The target is a DinB family protein from Spirosoma.

Target sequence: MTPDIPAGVDRLLSRYQAFADQIGPYSEATFREQPPGKWSVAEVVQHLYLSARPVARLVTGPREVLLAWGLAEKPSRSYAQLAVDYEKALDSGVKAPDGMVPRLTDISISRAELMERLLTVYQSVAAGVSGWSPAELDRYQMPHPALGKLTVREMIDFISIHTEHHQRLLPAG

Starting binder sequence: GEEDEEEEEAVRQLVRLLRLSFPGYKVKGKSREERRRARREFLEDPEKRREFVDLVRELSFGVTDREVRRAEREFRRELRRE

Modelled complex:
């Protein structure tokens, strides 16, 4: 019997690595400079951290707390369909909630510390759902600010979608 | 309107989250004394109340200050009726 490792976990960690690999060669100026009307790379890193942190806290805690949002009544969407739905929400003008907007005081620490904090929260998500059955990943749910309630499987996939989305917007180098 | 309905739902979800996260919520392992102490601390100690609400806010997804204040008030009423 093959160990049942959720596929979304492997993708999540691979997406972190690709994101980190792109940022690694950046000069400090590139990492910190805020383009007109846009977040700096440091602010993007913090935003991703803030977005994943409640997921990590919920999946590492008691599962009954997730009942605050009820149980899922529909199957999880595929990764591709969820990505399409996210792009539609962005096209409709949905903005990050205030609690997920990076603050300048939160990004004054080093690049290494910011990146380590992001890795740690992604690893916490992966560890927190380790040993969950496929049925459990599709049964429990939590809210998404733009997409409504997502199953735990969908929320893990969203972290990857969100990481890739912001990676595409980073400076070329 | 639609914004009012979204706020009402967010408040309801936060009240459920507060309830399910509360020490001694009807669930297993807590003595009556631990439950009474938690209830007393929440109702009577503003600093302990703030600490608990902040912890629960960390489990939520972009809730507003208004939604949190409303949920806290409703949860306080719930605990007083107990």
């Amino acid at each position: 019997m093959t160990p049942d490792i959720p596929a979304g976990v492997d993708r999540l960690l691979s997406r972190y690595q690709a994101f980190a690999d792109q940022i690694g060669p950046y000069s400090e100026a590139t990492f910190r400079e805020q383009p007109p009307g846009k977040w700096s790379v440091a602010e993007v890193v913090q935003h991703l951290y803030l977005s994943a942190r409640p997921v990590a806290r919920l999946v590492t805690g008691p599962r009954e707390v997730l009942l605050a949002w009820g149980l899922a009544e529909k199957p999880s969407r595929s990764y591709a369909q969820l990505a399409v739905d996210y792009e539609k929400a962005l096209d409709s003008g949905v903005k990050a909630p205030d609690g997920m907007v990076p603050r300048l005081t939160d990004i004054s620490i080093s690049r290494a510390e910011l990146m380590e904090r992001l890795l740690t929260v992604y690893q916490s998500v992966a560890a927190g759902v380790s040993g969950w059955s496929p049925a459990e990943l599709d049964r429990y749910q939590m809210p998404h600010p733009a997409l409504g309630k997502l199953t735990v499987r969908e929320m893990i996939d969203f972290i990857s979608i969100h990481t890739e989305h912001h990676q595409r917007l980073l400076p070329a180098g | 309107g639609e914004e009012d309905e979204e706020e009402e739902e967010a408040v309801r979800q936060l009240v459920r989250l507060l309830r399910l996260s509360f020490p001694g919520y009807k669930v297993k392992g807590k003595s009556r004394e631990e439950r009474r102490r938690a209830r007393r601390e929440f109702l009577e100690d503003p600093e302990k109340r703030r600490e608990f609400v902040d912890l629960v806010r960390e489990l939520s997804f972009g809730v507003t200050d208004r939604e949190v204040r409303r949920a806290e008030r409703e949860f306080r009423r719930e605990l007083r009726r107990e």

All structures and binding effects described here are computed predictions, and none has been measured.

## Step 1

Problem: What is the predicted binding outcome of p.Glu58Arg in the binder?

Solution: A reduction, so the starting design remains the current lead. Glu58, in the binder's third helix, lies against target Arg57. The arginine only grazes target Pro54, and the binder docks differently. A positive charge probably sits poorly beside target Arg53 and Arg57.

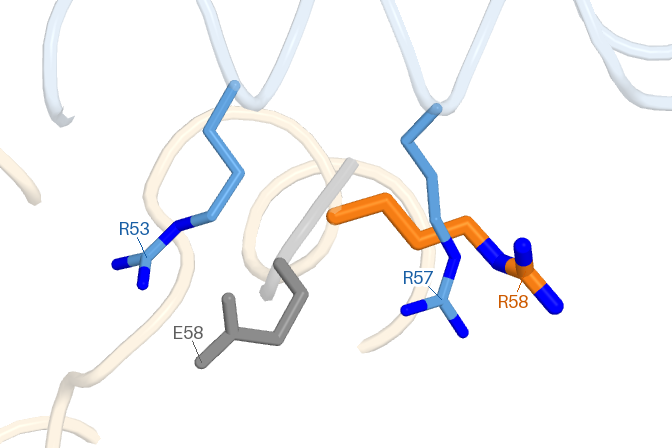
p.Glu58Arg near target Arg53 and Arg57, with the old side chain gray, the new one orange and target residues blue. The close-ups each come from a single predicted structure, whose polar contacts are dashed; some don't hold up in repeat predictions, and the text doesn't count them.

## Step 2

Problem: Does p.Glu9Gln/p.Leu17Phe/p.Glu58Val leave predicted affinity intact?

Solution: No, it drops sharply, and no reliable docking emerges. In the current lead's first helix, Glu9 brushes target Lys149 and Leu17 rests on target Ala68 and Trp69. Phenylalanine may crowd that patch, and valine removes the acid beside target Arg57, but these effects cannot be separated.

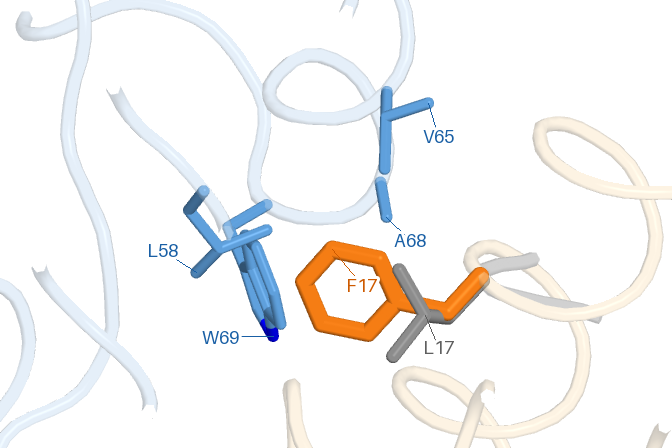
p.Leu17Phe, overlaid on the earlier pose, with target Leu58, Val65, Ala68 and Trp69.

## Step 3

Problem: Is any binding benefit predicted from p.Glu58Leu/p.Leu59His/p.Ser60Arg?

Solution: None. It is a major liability, leaving the binder's placement uncertain. Binder Glu58 and Leu59 normally meet target Arg57, with Leu59 also covering target Leu58, while the loop residue Ser60 skims target Pro54. Losing an acid, making a hydrophobic contact more polar and adding positive charge could each hurt here.

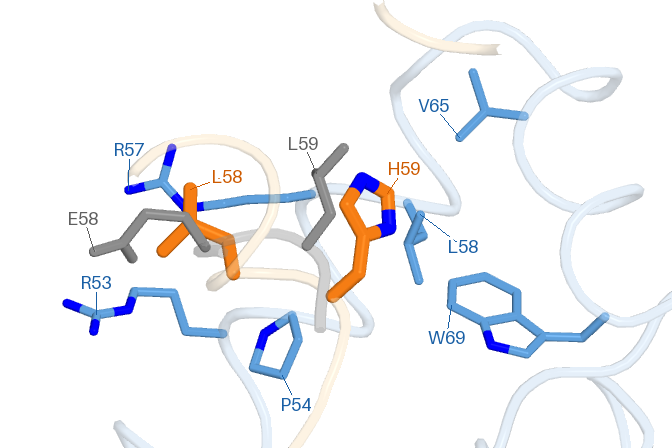
p.Leu59His and p.Glu58Leu, overlaid on the earlier pose, near target Arg53, Pro54, Arg57 and Leu58.

## Step 4

Problem: Does p.Phe42Met give better predicted affinity than the current lead has?

Solution: No, far poorer, with no dependable model of the complex. Phe42, in the binder's second helix, makes no lasting contact with the target, so the contacts do not explain this. Its ring may support the binder's own fold in a way that flexible methionine cannot.

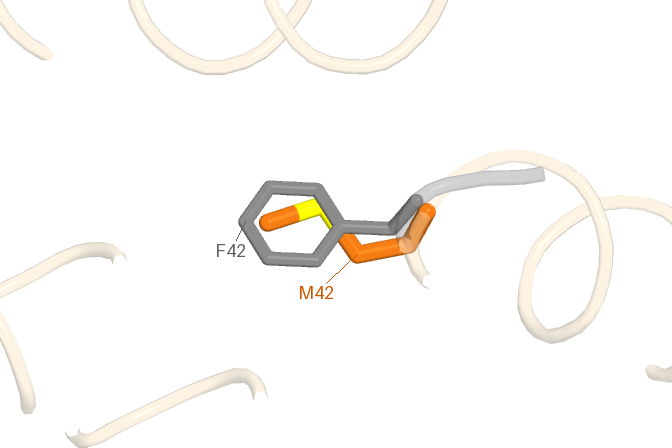
p.Phe42Met, with no target residue near enough to draw.

## Step 5

Problem: Is the p.Gly62Asn variant expected to hold onto the target as well as before?

Solution: No, it is predicted to hold on less well. Gly62, in the loop after the binder's third helix, lightly touches target Pro97 and Met100. Asparagine settles against target Pro145, but neighbouring binder Phe61 loses target Trp69. Glycine's backbone freedom may help position this loop.

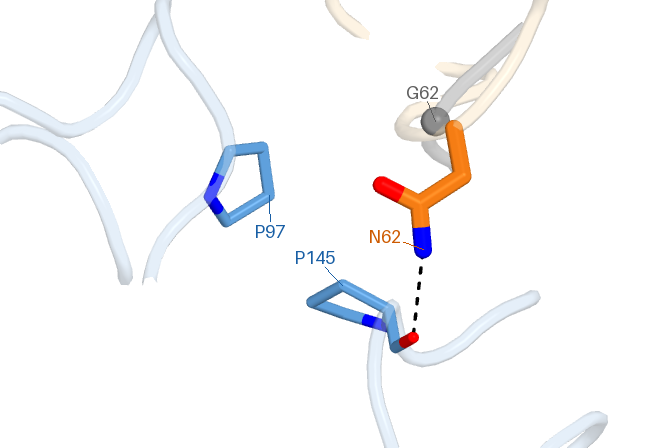
p.Gly62Asn with target Pro97 and Pro145, the old binder overlaid on the new pose.

## Step 6

Problem: What is the predicted binding outcome of p.Leu55Tyr?

Solution: An improvement, and the variant becomes the current lead. Neither side chain at this third-helix position contacts the target consistently. Elsewhere, binder Glu58 gains target Arg53 and binder Phe61 gains target Met155, although binder Arg57 approaches the like charge of target Arg103. The benefit seems indirect, perhaps from a better seated helix.

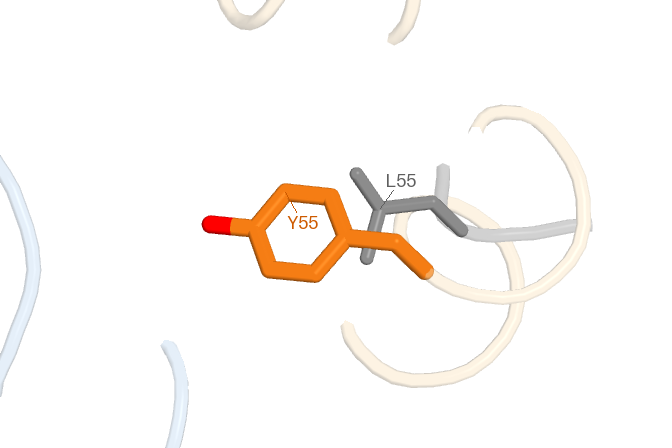
p.Leu55Tyr, with no target residue in drawing range.

## Step 7

Problem: Does p.Gln13Arg/p.Val27Leu/p.Leu59Phe leave predicted affinity intact?

Solution: No, it falls steeply. In the binder's first helix, position 13 still just brushes target Trp69, and position 27 stays off the target. Phe59 keeps target Leu58 but trades target Arg57 for Pro54 and Trp69.

The binder shifts: its Tyr55 gains target Arg57 and its Phe61 gains target His144 and Pro145, but its Arg16 and Leu20 lose their packing against target Ala68 and Leu67, respectively. The bulky ring may displace the first helix, though it is not tested alone.

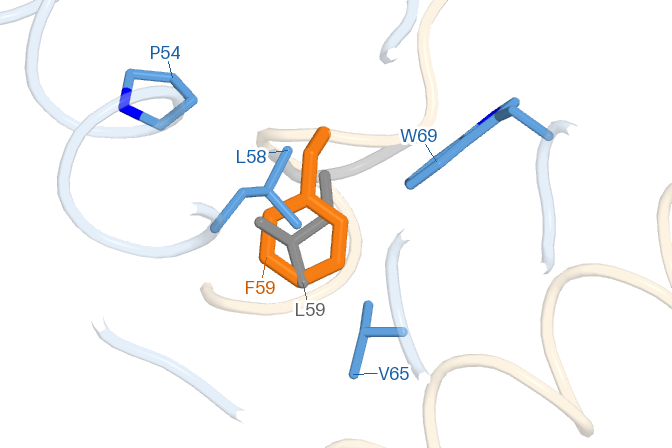
p.Leu59Phe with target Pro54, Leu58, Val65 and Trp69, the old binder overlaid on the new pose.

## Step 8

Problem: Is any binding benefit predicted from p.Arg16Val/p.Glu58Ala?

Solution: None. It does heavy harm, and the binder finds no convincing position. In the current lead, Arg16 leans on target Ala68, and Glu58 forms salt bridges with target Arg53 and Arg57. Valine has less reach and alanine has no charge, so both helices plausibly lose their grip.

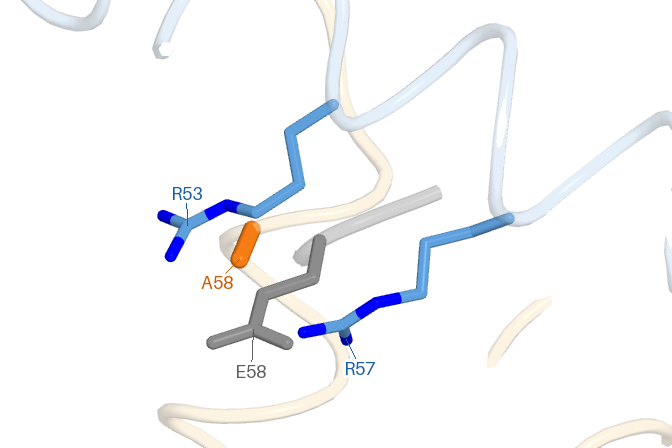
p.Glu58Ala beside target Arg53 and Arg57.

## Step 9

Problem: Does p.Val27Leu/p.Arg57Lys/p.Phe61Pro give better predicted affinity than the current lead has?

Solution: Yes, better, and all three substitutions are carried forward. Binder Phe61 spreads across a hydrophobic patch including target Pro54, Leu58, Trp69, Met100 and Pro143. Proline covers less, keeping Pro54 and Met100 and adding Pro145, but may stiffen the loop.

Binder Lys57 avoids the old arginine's close approach to target Arg103, binder Tyr55 gains target Arg57, and binder Leu27 stays off the target. Rigidity and reduced repulsion are both plausible reasons, but no substitution can claim the credit alone.

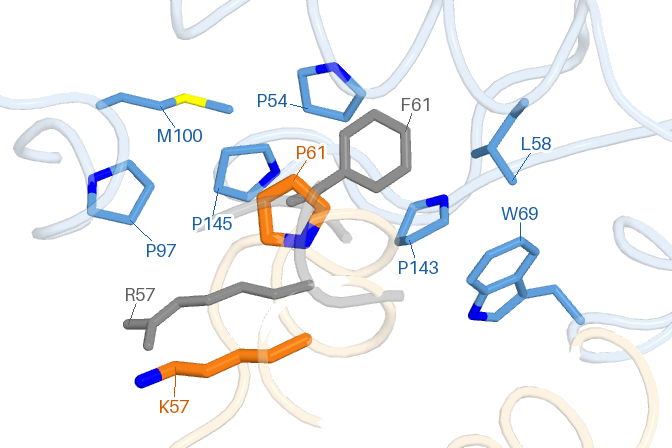
p.Phe61Pro and p.Arg57Lys, with target residues including Pro54, Trp69, Met100 and Pro145.

## Step 10

Problem: Is the p.Lys26Phe variant expected to hold onto the target as well as before?

Solution: Yes, about as well in the prediction, and the current lead is kept. Neither lysine nor phenylalanine at this first-helix position engages the target, which may be why such different chemistry matters so little.

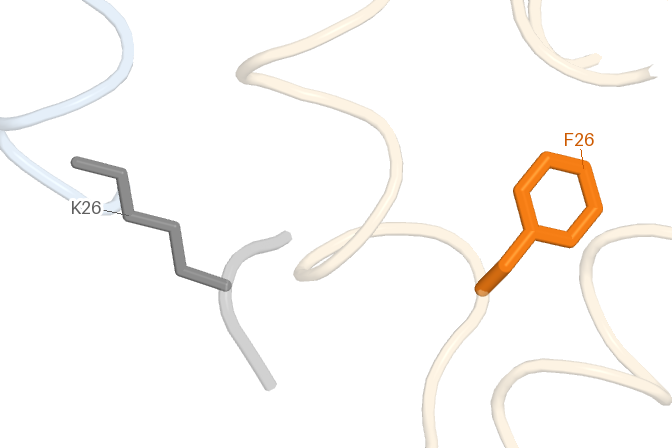
p.Lys26Phe, the old binder overlaid on the new pose, with no target residue close enough to show.

## Step 11

Problem: What is the predicted binding outcome of p.Leu17Gln/p.Glu58Ala/p.Pro61Tyr?

Solution: A large reduction, with no trustworthy docking. Polar glutamine replaces the leucine against target Ala68 and Trp69, and alanine cannot pair with target Arg53 and Arg57. Tyrosine replaces the compact proline against target Pro54, Met100 and Pro145. The earlier phenylalanine fitted there, so ring size alone is a doubtful explanation.

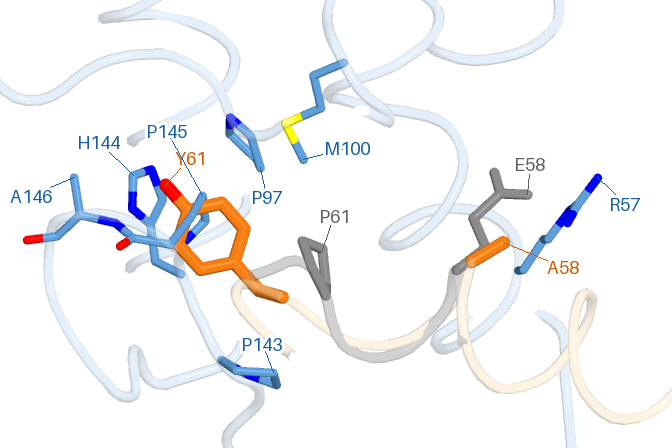
p.Pro61Tyr and p.Glu58Ala, overlaid on the earlier pose, near target Arg57, Met100, Pro143 and Pro145.

## Step 12

Problem: Does p.Glu58Phe/p.Ser60Tyr leave predicted affinity intact?

Solution: No, it drops. The binder adopts another pose, with Phe58 against target Pro54, Leu58, Met100 and Pro143 and the salt bridges gone. Binder Ser60 grazes target Trp69 and Pro143, whereas tyrosine finds no regular partner. The new hydrophobic contacts apparently fail to repay what the pair gives up.

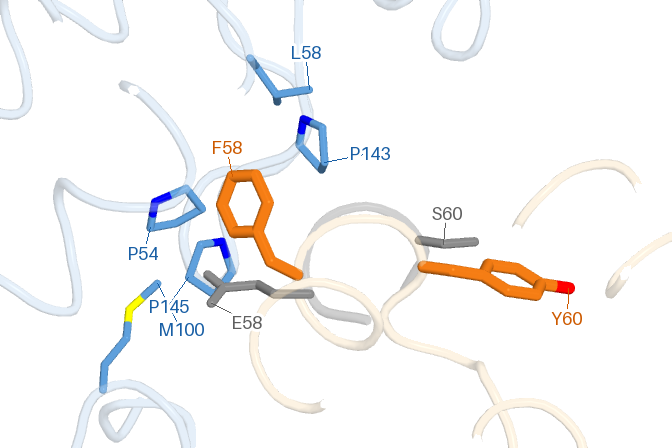
p.Glu58Phe and p.Ser60Tyr with target Pro54, Leu58, Met100 and Pro143, the old binder overlaid on the new pose.

## Step 13

Problem: Is any binding benefit predicted from p.Gln13Glu/p.Leu20Glu/p.Tyr25Leu?

Solution: None. It is a severe liability, and the docking becomes unreliable. Along the current lead's first helix, Gln13 meets target Trp69, Leu20 nestles among target Glu64, Val65, Leu67 and Ala68, and Tyr25 rests on target Glu64. An acid at position 20, facing hydrophobic residues and another acid, is a likely but unproven culprit.

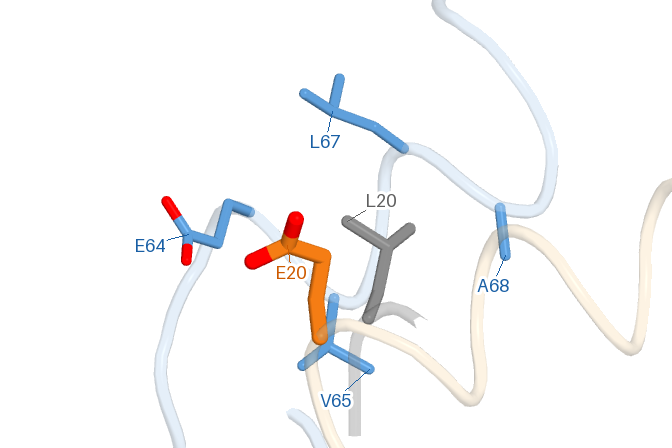
p.Leu20Glu, overlaid on the earlier pose, with target Glu64, Val65, Leu67 and Ala68.

## Step 14

Problem: Does p.Leu17Val/p.Glu58Gln/p.Leu59Val give better predicted affinity than the current lead has?

Solution: No, much poorer. Binder Val17 still reaches target Ala68 and Trp69. Gln58 lies against target Arg53 and Arg57 and hydrogen-bonds to the latter, but cannot form salt bridges. Val59 keeps target Leu58 and loses target Arg57, while binder Pro61 loses target Pro54. Lost charge and shorter side chains may both contribute.

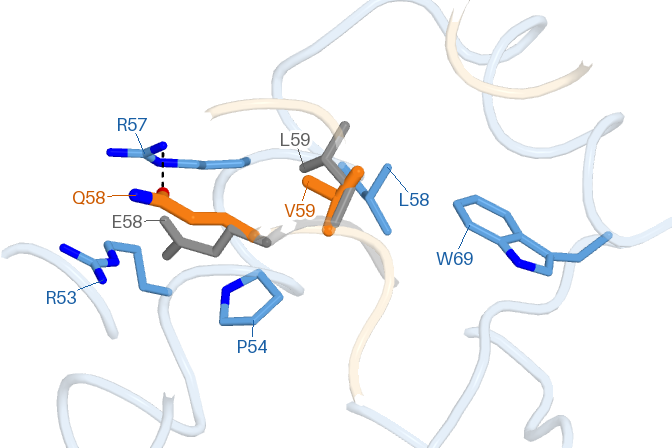
p.Leu59Val and p.Glu58Gln near target Arg53, Pro54, Arg57 and Leu58.

## Step 15

Problem: Is the p.Leu20Met/p.Glu58Tyr variant expected to hold onto the target as well as before?

Solution: No, it is predicted to hold on far less well. Met20 keeps only target Val65 from leucine's patch, and Tyr58 leaves the target's arginines for Pro54, Met100 and Pro145. As the binder shifts, its Glu51 pairs with target Arg53, but its Arg50 nears target Arg103, its Gln13 loses target Trp69, and its Arg16 loses target Ala68. Loosening of the first helix probably adds to the cost of losing Glu58.

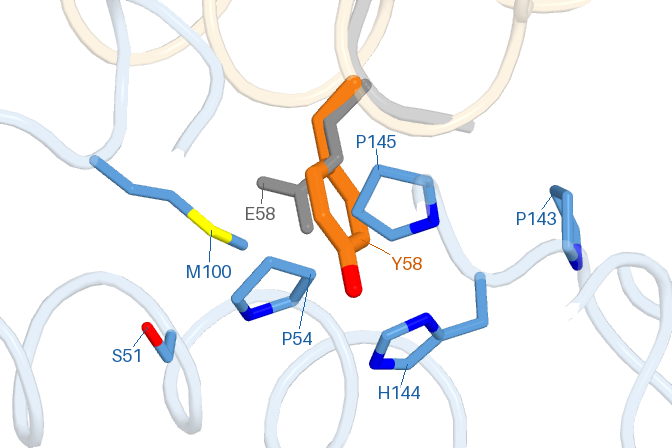
p.Glu58Tyr with target Pro54, Met100 and Pro145, the old binder overlaid on the new pose.

## Step 16

Problem: What is the predicted binding outcome of p.Arg39Tyr?

Solution: A reduction. Neither residue at this position in the binder's second helix stays in touch with the target, so the contacts offer no explanation. An effect on the binder's own structure is possible.

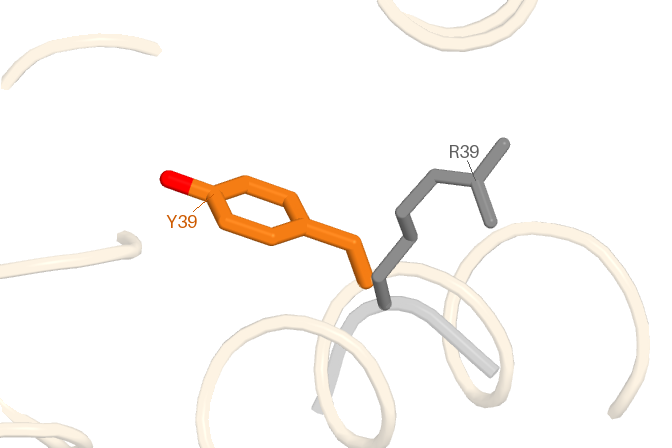
p.Arg39Tyr, with no target residue near enough to appear.

## Step 17

Problem: Does p.Leu20Ile leave predicted affinity intact?

Solution: No, it drops. Isoleucine meets the same target residues, Glu64, Val65, Leu67 and Ala68, yet binder Tyr55 loses target Arg57. Branching next to the backbone may subtly alter how the helix sits, suggesting that shape matters here as well as hydrophobicity.

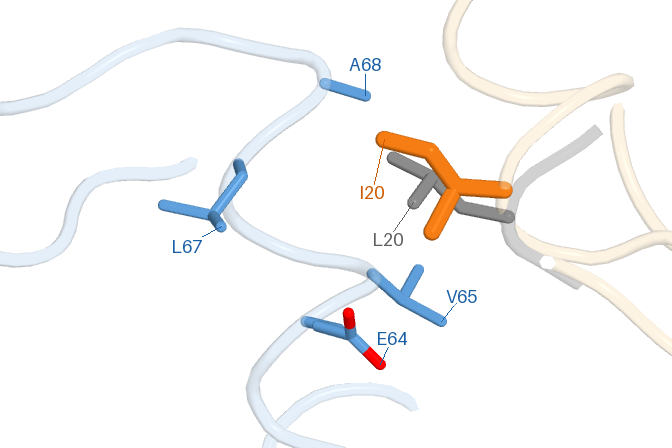
p.Leu20Ile against target Glu64, Val65, Leu67 and Ala68.

## Step 18

Problem: Is any binding benefit predicted from p.Pro23Tyr/p.Val68Ile?

Solution: Yes, a predicted benefit, and this variant becomes the current lead. Pro23, in the binder's first helix, has no lasting target contact, whereas tyrosine reaches target Glu64. Position 68, in the binder's fourth helix, stays off the target.

Binder Gln13 gains a hydrogen bond to the backbone of target Ala68 and binder Tyr25 gains target Pro62, while binder Leu20 loses target Val65. The tyrosine plausibly extends the interface, though isoleucine may also help from within the binder.

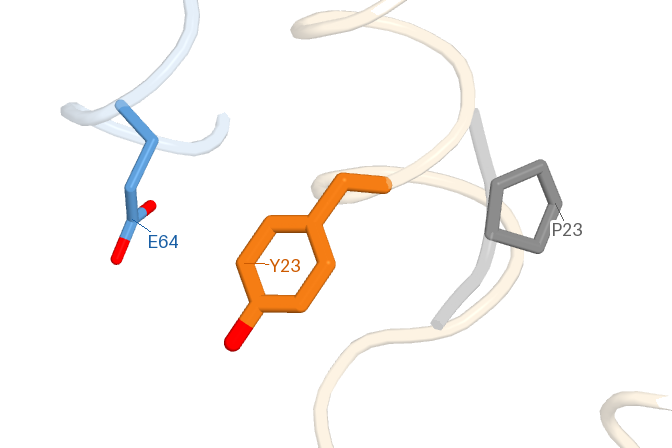
p.Pro23Tyr beside target Glu64, the old binder overlaid on the new pose.

## The final design

The best design overall carries p.Pro23Tyr/p.Val27Leu/p.Leu55Tyr/p.Arg57Lys/p.Phe61Pro/p.Val68Ile. It is predicted to bind far better than the starting design, and its interface is modelled with confidence.

Final binder sequence: GEEDEEEEEAVRQLVRLLRLSFYGYKLKGKSREERRRARREFLEDPEKRREFVDYVKELSPGVTDREIRRAEREFRRELRRE

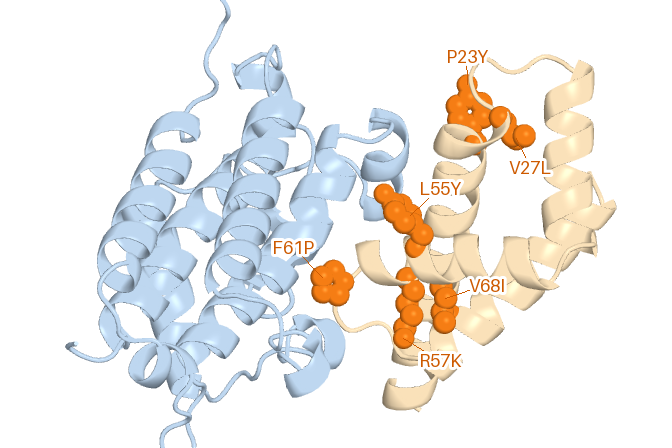
The final complex, with the target pale blue, the binder pale orange and the side chains that differ from the start as orange spheres.

## What the target wants

Along the binder's first helix, the predictions favor Gln13 and Arg16 hydrogen-bonding to the backbone of target Ala68, with leucines at 17 and 20 covering target Leu67, Ala68 and Trp69. Binder Tyr23 and Lys28 meet target Glu64, the lysine through a salt bridge, and binder Tyr25 covers target Pro62 and Val65.

On the third helix, they favor glutamate at 58, paired with target Arg53 and Arg57. Every variant that replaces it fares worse, although only the arginine is tested alone. Binder Tyr55 and Leu59 lie against target Arg57, with Leu59 also covering target Leu58. In the following loop, a compact proline at 61 suits target Pro54 and Met100, and glycine is preferred to asparagine at 62.

The predictions argue against positive charge facing the target's arginines, aromatic rings in place of binder Glu58, and replacement of the interface leucines, even by isoleucine at 20. They also favor keeping binder Arg39 and Phe42, which appear to matter without contacting the target.